Residue replacements in an antibody Fv directed at a Burkholderiales protein

The target was the regulator of ribonuclease activity B domain-containing protein from Burkholderiales.

Target sequence: MTVQAQSPVPREQLEQMFANITKQTKWDMSRPMLWGYFFTNKSRPPLEAAAKELSAQGYKVVNIYLSDKDKPNAPDLWWLHVERVEAHSVESLHSRNTELAAFAKRSRLGAYDGMDVGPVAAVNK

Starting Fv, numbered sequentially along each chain: VH: EVQLQQSGAELVRPGASVKLSCTASGFSIINYRIHWVKQRPEQGLEWIGRINVFGGNPRYAPKFQDKATITADTSSNTAYLQLSSLTSEDTAVYYCTRADRSSEPTMAYWGQGTTLTVSS VL: DIQMTQTTSSLSASLGDRVTISCRASQDIRNLLNWYQQKPDGTVKLLIYYAKKLHSGVPSRFSGSGSGTDYSLTISNLEQEDIATYFCQQGLAFPRTFGGGTKLEIK

Here is the predicted structure of the unmutated complex.
């Protein structure tokens, strides 16, 4: 059973992101890139459970860490950072964001909080 | 390997501005936070601020809010620290740093430092 | 701002000694404490993060301890290359703040 949830990033913003990367970098976005995906929650244990599920789906778990605070007594916000080497178009990234938002909802996480991208480091095959 | 190569020493007059550079190799700055740190012998290390290069939202320590401007140029893979209205208190070594992507917010990689001398 | 205090500004020790450097935060920083080594030539390296975790490539003779407001860096079996100034730094909240440093010299 698939749970559908609204993507946190509108498609138009993804179009802008790809256009900006094309203008501001020499990256070839048609090739596999290192994509990071981020989730938040008020406590750590649900993120640990989500990390195991995502690892089983082929994501690499990078870290679970406490967010910086604007003030020392601000409420905790925890982050889960996972990553995957893959190619995306605007369309496939939009679909992935929708998929990960639905995952966050059924896993009872606070949010799916977006993605970033960078080039793949040199890797021996 | 990850490296941060900083620009050379600067000798400037009071009241001027200066722009220091920090060029990255082995990674793209668009995916990381770049921090700047000031060091004077009697004051130790002071965090100036940082930039999230993708998203472009610099954050400053209150002491440096009106002194420093942090920018980045992704095409040259370079971060910049501009210091304005220079005084003798700005004489220091300035470091750029990168937080490790896979760990807590830490300054894992440091440039070699740039010495700024403001002579009165 | 969270104030970080290293009360010992300078410390002399002999090769092979066990040395402990202290750092105190003005409030609980929840183990979000880092240790840095600055060599005399100005080179800075991260040694320890999250109070106790050894950064990649750092010799095992370095260790971190503490919690809450009180933290320590320990160097066992002191070597010549450990001549440096050691700084603690809190990562809980902005602005990031550093201790004043502890300069380690070999007798």
């Amino acid at each position: 059973m698939t749970v559908q949830a609204q993507s946190p990033v509108p498609r138009e913003q993804l179009e802008q992101m790809f256009a900006n990367i094309t203008k501001q970098t020499k990256w070839d976005m048609s090739r596999p890139m290192l994509w990071g995906y981020f989730f938040t929650n008020k406590s750590r244990p649900p993120l640990e459970a989500a990390a195991k599920e995502l690892s089983a789906q082929g994501y690499k778990v990078v870290n679970i860490y406490l967010s910086d605070k604007d003030k020392p007594n601000a409420p905790d916000l925890w982050w889960l950072h996972v990553e995957r080497v893959e190619a995306h178009s605007v369309e496939s990234l939009h679909s992935r964001n929708t998929e990960l938002a639905a995952f966050a909802k059924r896993s009872r996480l606070g949010a799916y909080d977006g993605m970033d991208v960078g080039p793949v480091a040199a890797v021996n095959k | 390997e990850v490296q941060l190569q900083q620009s050379g020493a600067e000798l400037v007059r009071p009241g001027a501005s200066v722009k220091l550079s920090c060029t990255a190799s082995g990674f793209s700055i668009i995916n990381y936070r770049i921090h700047w740190v000031k060091q004077r012998p009697e004051q130790g290390l002071e965090w100036i601020g940082r930039i999230n290069v993708f998203g472009g939202n610099p954050r400053y320590a209150p002491k440096f809010q009106d002194k420093a401007t942090i920018t980045a140029d992704t095409s040259s893979n370079t971060a910049y620290l501009q210091l304005s209205s220079l005084t003798s208190e700005d004489t220091a070594v300035y470091y750029c740093t990168r937080a490790d992507r896979s760990s807590e917010p830490t300054m894992a990689y440091w440039g070699q430092g740039t010495t700024l001398t403001v002579s009165s | 701002d969270i104030q970080m205090t290293q009360t010992t500004s300078s410390l002399s020790a002999s090769l092979g000694d066990r040395v402990t450097i202290s750092c105190r935060a003005s409030q609980d920083i929840r183990n979000l404490l880092n240790w840095y080594q600055q060599k005399p030539d100005g080179t800075v390296k991260l040694l320890i993060y999250y109070a106790k975790k050894l950064h990649s490539g750092v010799p095992s003779r370095f260790s971190g301890s503490g919690s809450g407001t009180d933290y320590s860096l320990t160097i066992s079996n002191l070597e010549q290359e450990d001549i440096a100034t050691y700084f603690c730094q809190q990562g809980l909240a902005f602005p990031r703040t550093f201790g004043g440093g502890t300069k380690l010299e070999i007798k």

All structures and binding outcomes described here were computed, and none came from an assay.

In round 1, the prediction for heavy-chain R59I/S102Y with light-chain R30Y/R96E was that binding went down. The three arginines had formed salt bridges with target D70, D76 and D68, respectively, and heavy-chain S102 had a backbone hydrogen bond with target N63. The variant could not be placed reliably, so its contacts were unknown, but lost charge pairing was a plausible cause.

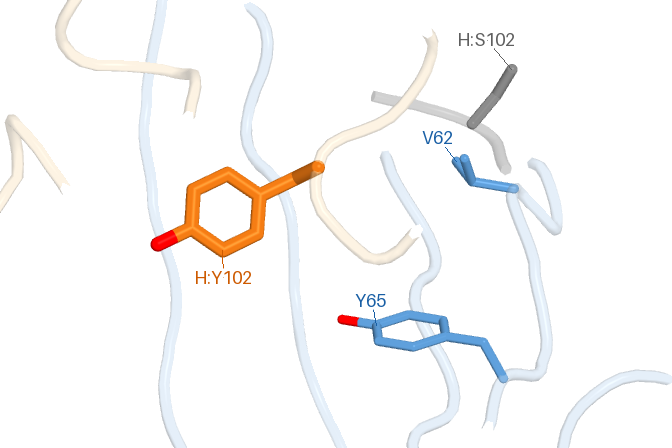
Heavy-chain S102Y overlaid on the earlier pose, with the old side chain in gray, the new one in orange and target V62 and Y65 in blue. Only one of the repeated predictions is pictured each time, with dashes for its possible hydrogen bonds; the text goes by what most predictions agree on, which may be fewer bonds.

Following heavy-chain S28G/R33L with light-chain G91D/R96G in round 2, predicted binding was reduced. Both arginines lost their salt bridges to target D68, and the new light-chain aspartate grazed that same acid. Heavy-chain R50 formed a substitute bridge, apparently without making up the deficit. Heavy-chain position 28 had no persistent contact before or after.

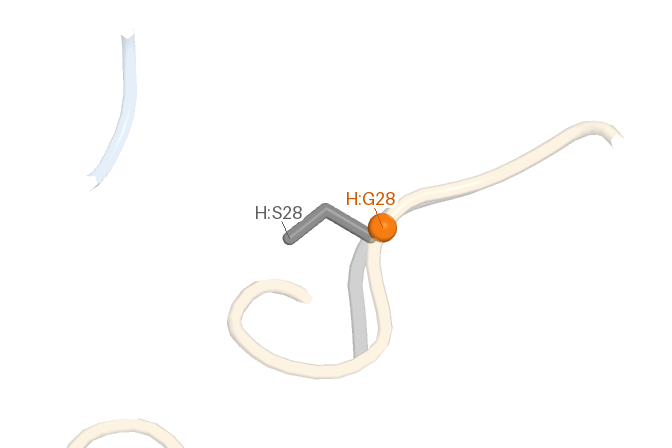
Heavy-chain S28G, with the old binder overlaid on the new pose and no target residue near enough to draw.

In round 3, heavy-chain S102E/S103A/P105E with light-chain F94L improved modelled target engagement. The serines gave up backbone hydrogen bonds with target N63, but heavy-chain E105 lay against target Y65 and S67, despite the like charge of target D68, which the proline had touched. Heavy-chain E104 gained a hydrogen bond to target H81, and heavy-chain R50 a salt bridge to D68. Light-chain L94 kept the phenylalanine's contacts. No single replacement could be credited, and all four passed into the incumbent, the best design so far.

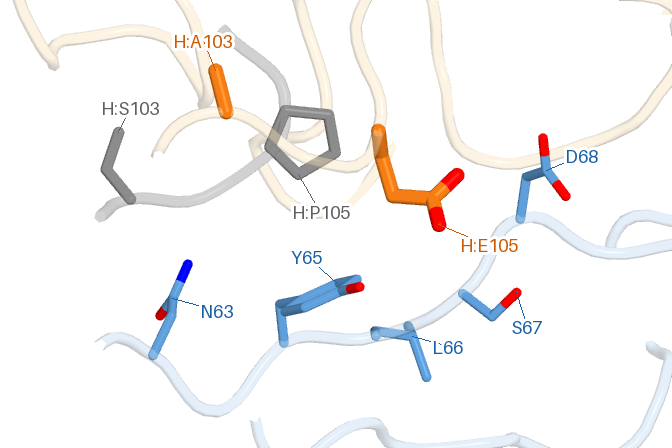
Heavy-chain S103A/P105E with target N63, Y65, S67 and D68.

The call in round 4, for heavy-chain R101Y/E105L with light-chain L92F/A93P, was that predicted binding fell sharply. Heavy-chain R101 had rested on target L34 and H81 while forming salt bridges with target E83 and D116, which tyrosine cannot do. The light-chain pair had lined target K69 and P72. No dependable pose emerged to separate these possible losses.

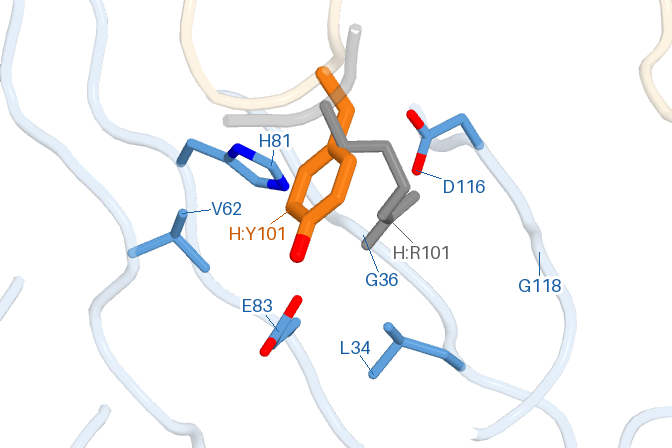
Heavy-chain R101Y overlaid on the earlier pose, with target L34, H81, E83 and D116.

After heavy-chain F54G with light-chain L94E in round 5, computed binding was greatly reduced. Glycine lost the ring's packing against target V9 and Q13. Light-chain E94 kept the backbone hydrogen bond with target K69 but set a negative charge beside target D68, probably repelling it. The pose shifted, and heavy-chain R50 lost its bridge to D68.

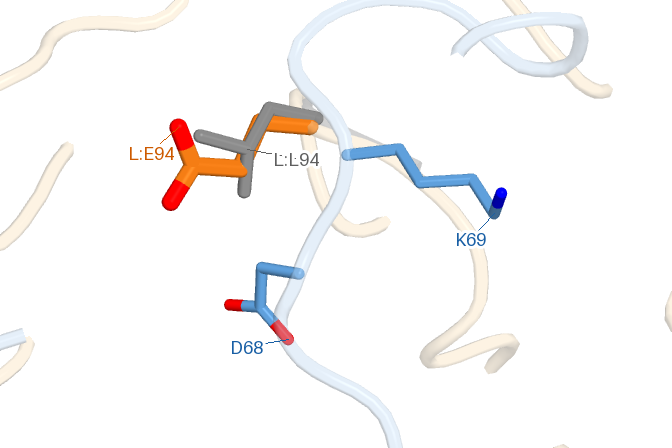
Light-chain L94E with target D68 and K69, the old binder overlaid on the new pose.

In round 6, heavy-chain G26L/Y32K with light-chain R30N/L94F left predicted engagement far below the incumbent's. In a shifted pose, the new heavy-chain residues reached target W27 and F38, and the restored phenylalanine lay along target D68 to D70. However, salt bridges from light-chain R30 to target D76 and from heavy-chain R50 to target D68 disappeared, perhaps outweighing the added packing.

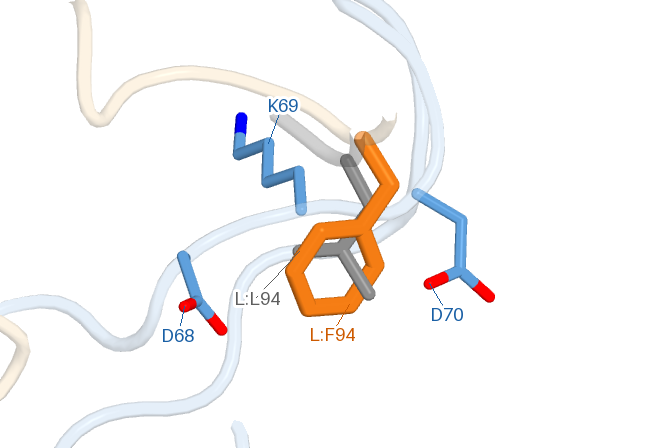
Light-chain L94F with target D68, K69 and D70.

For heavy-chain S28R in round 7, the prediction was weaker binding. Serine had only brushed target I21, whereas arginine reached target P119 and the pose moved. Heavy-chain N31 and R101 lost their contacts with target D116, and heavy-chain E105 left target Y65, suggesting that the long, charged side chain was accommodated at their expense.

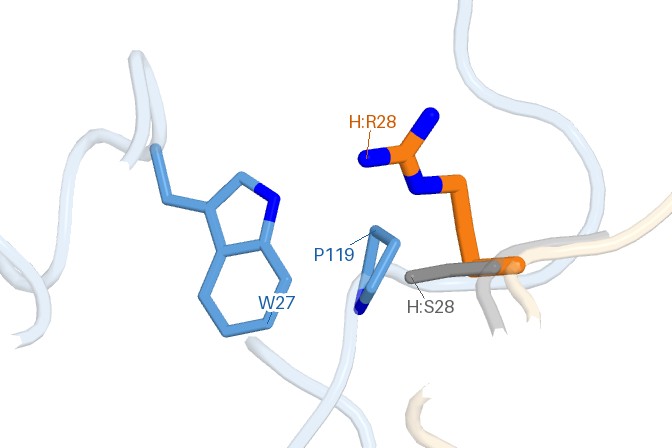
Heavy-chain S28R with target W27 and P119, the old binder overlaid on the new pose.

Following heavy-chain N31I in round 8, predicted binding was essentially unaltered. Isoleucine sat against target D116 as asparagine had, so its greater hydrophobicity found no new partner. The replacement was not kept.

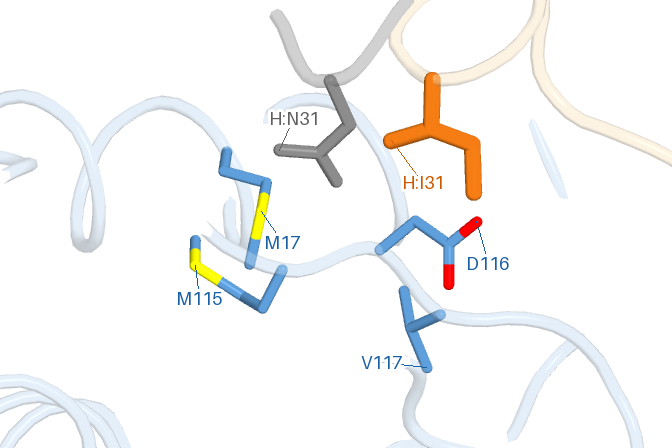
Heavy-chain N31I with target M17, M115, D116 and V117.

In round 9, heavy-chain S28I improved computed engagement relative to the incumbent. A marginal contact with target I21 became proper packing, probably because the branched, nonpolar side chain suited this hydrophobic helix residue. Unlike arginine, isoleucine did not disturb the other contacts, and it was carried forward.

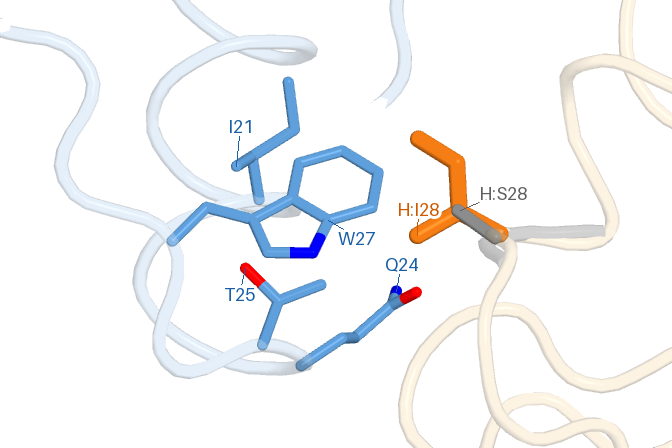
Heavy-chain S28I with target I21, Q24, T25 and W27, the old binder overlaid on the new pose.

The round 10 prediction, for heavy-chain R50K/F54L with light-chain A93S/R96G, was that binding went down. Lysine preserved one salt bridge to target D68, but glycine removed another. Leucine did not maintain the phenylalanine's contact with target Q13, and heavy-chain E104 lost a hydrogen bond to target N63. The serine's added contact with target K69 apparently did not compensate.

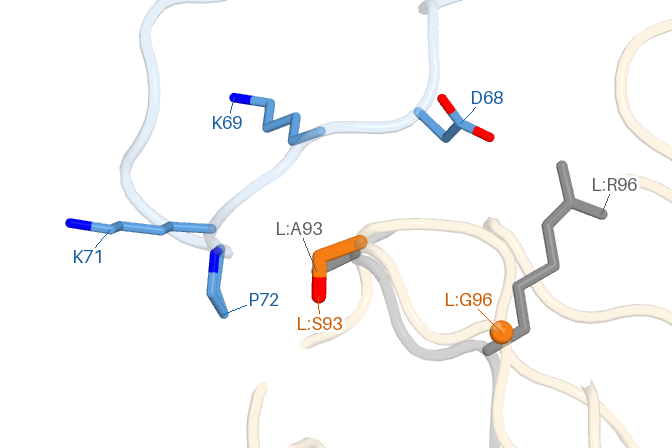
Light-chain A93S/R96G with target D68, K69, K71 and P72.

Following heavy-chain N31L/G55H in round 11, predicted binding was enhanced. Leucine retained the contact with target D116 and also reached the nonpolar target M17, which isoleucine had not. Histidine only skimmed target D113, where glycine had made no lasting contact, and heavy-chain E104 gained packing against target N63. Leucine seemed the likelier contributor but was not tested alone. Both replacements entered the incumbent.

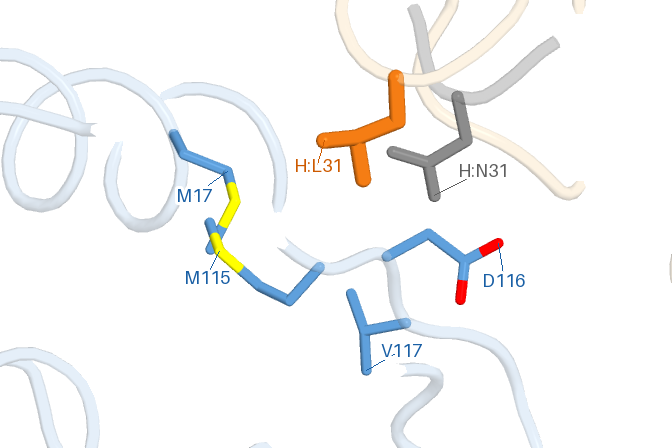
Heavy-chain N31L with target M17, M115, D116 and V117.

In round 12, heavy-chain E104D/E105S strongly reduced modelled engagement. Heavy-chain E104 had hydrogen-bonded to target N63 and H81 while lying against both and against target Y65. Aspartate kept only the Y65 contact, and serine lost hold of the target altogether. Since aspartate retains the charge but is one methylene shorter, reach probably mattered.

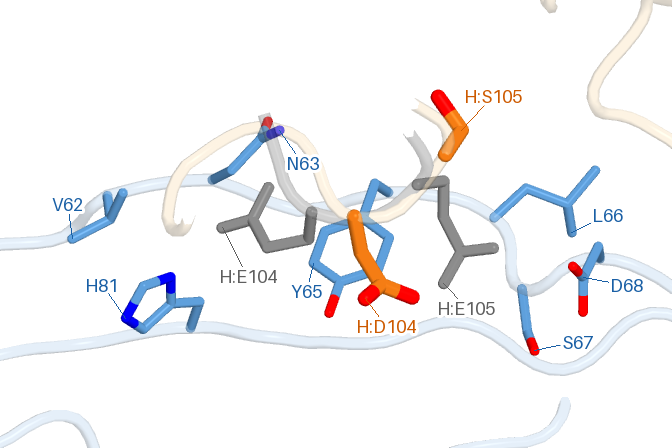
Heavy-chain E104D/E105S with target N63, Y65, D68 and H81.

The call for heavy-chain E104L in round 13 was a steep drop in predicted binding. Leucine nestled against target F38 and Y65 but could not reproduce the hydrogen bonds to target N63 and H81. This single replacement suggested that the site needed a polar tip as well as bulk.

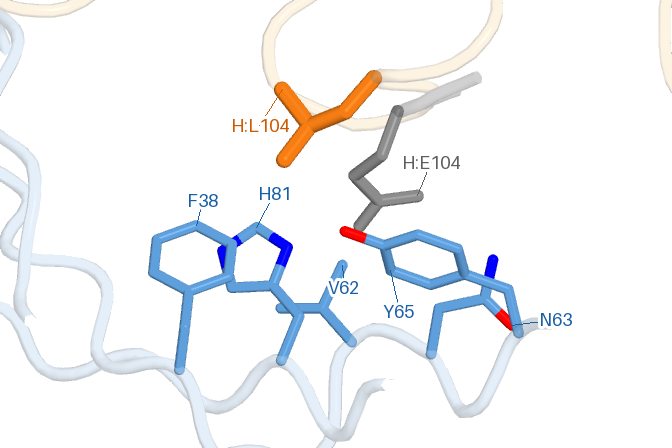
Heavy-chain E104L with target F38, N63, Y65 and H81.

After heavy-chain F27V in round 14, computed binding was greatly reduced. A faint contact with target W27 vanished, which alone hardly explained so large an effect. Heavy-chain F54 and E104 also lost packing against target Q13 and N63, respectively, so the ring may have supported the binder's own loop structure.

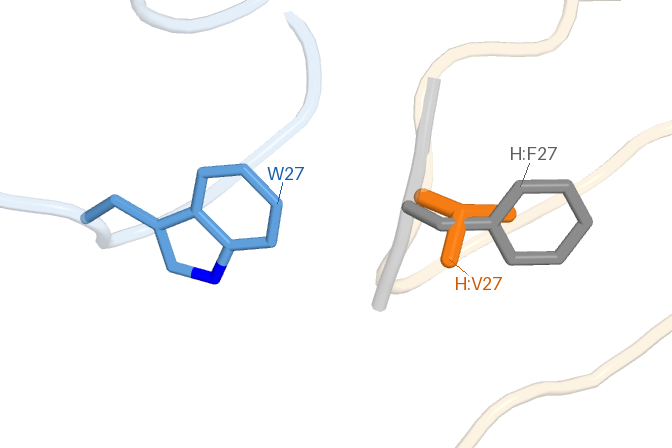
Heavy-chain F27V with target W27.

In round 15, heavy-chain E105T put predicted engagement far below the incumbent's. Threonine lost the glutamate's packing against target Y65 and scarcely reached target L66. Heavy-chain S75 also lost backbone hydrogen bonds with target K23 and Q24, and heavy-chain R101 left target L34. The longer side chain was apparently worth more than relief from the like charge of target D68.

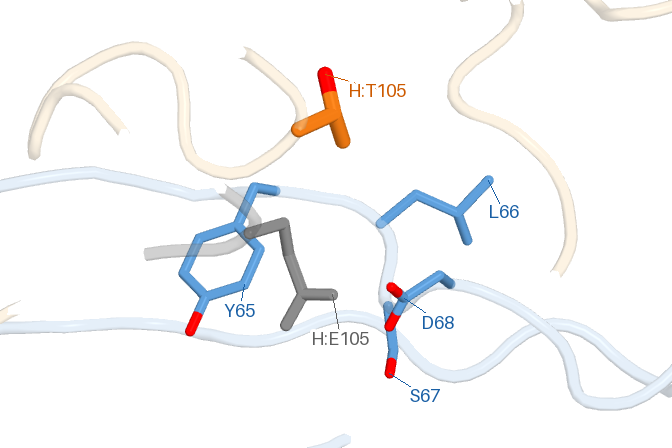
Heavy-chain E105T with target Y65, L66, S67 and D68.

Following heavy-chain E102S/E104L in round 16, predicted binding was much reduced. Serine exchanged packing against target V62 for its original backbone hydrogen bond with target N63, while leucine held only target Y65. Heavy-chain R101 also lost its salt bridge to target E83. The recovered bond seemingly could not substitute for those of heavy-chain E104.

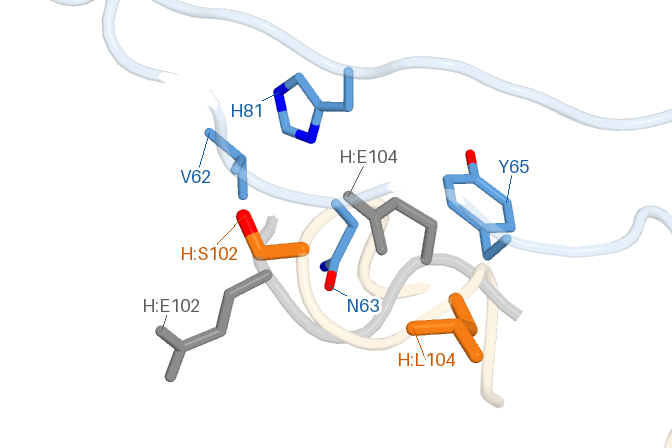
Heavy-chain E102S/E104L with target V62, N63, Y65 and H81.

The best design was the round 11 incumbent, carrying heavy-chain S28I/N31L/G55H/S102E/S103A/P105E and light-chain F94L. It had a confidently modelled interface and was predicted to bind far better than the starting Fv.

Final sequence: VH: EVQLQQSGAELVRPGASVKLSCTASGFIIILYRIHWVKQRPEQGLEWIGRINVFHGNPRYAPKFQDKATITADTSSNTAYLQLSSLTSEDTAVYYCTRADREAEETMAYWGQGTTLTVSS VL: DIQMTQTTSSLSASLGDRVTISCRASQDIRNLLNWYQQKPDGTVKLLIYYAKKLHSGVPSRFSGSGSGTDYSLTISNLEQEDIATYFCQQGLALPRTFGGGTKLEIK

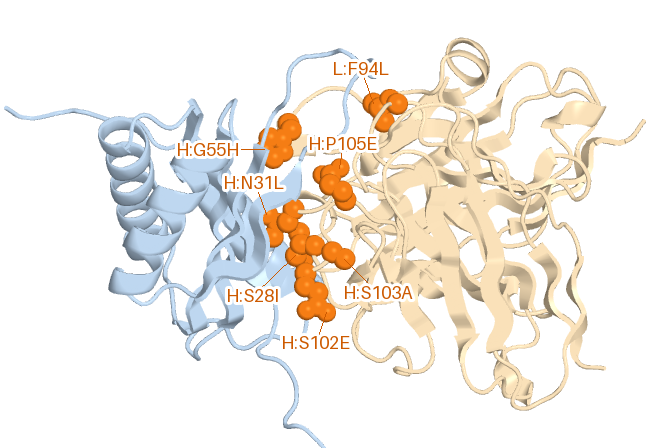
The whole final complex, with the target in pale blue, the binder in pale orange and side chains that differ from the start as orange spheres.

Overall, the predictions favored positive side chains opposite the target's acids: heavy-chain R50 and light-chain R96 at D68, heavy-chain R59 at D70, light-chain R30 at D76, and heavy-chain R101 at E83 and D116, although these were only replaced in combinations. They favored glutamate at heavy-chain 104 for hydrogen bonds to target N63 and H81, and at heavy-chain 105 for packing against target Y65. Aliphatic residues at heavy-chain 28 and 31 suited target I21 and M17, and phenylalanine was best retained at heavy-chain 27 and probably 54. Light-chain L92 and L94 paired through their backbones with target K69. The predictions argued against removing the salt bridges, adding light-chain acids beside target D68, shortening heavy-chain 104 or 105, making 104 nonpolar, or placing arginine at heavy-chain 28.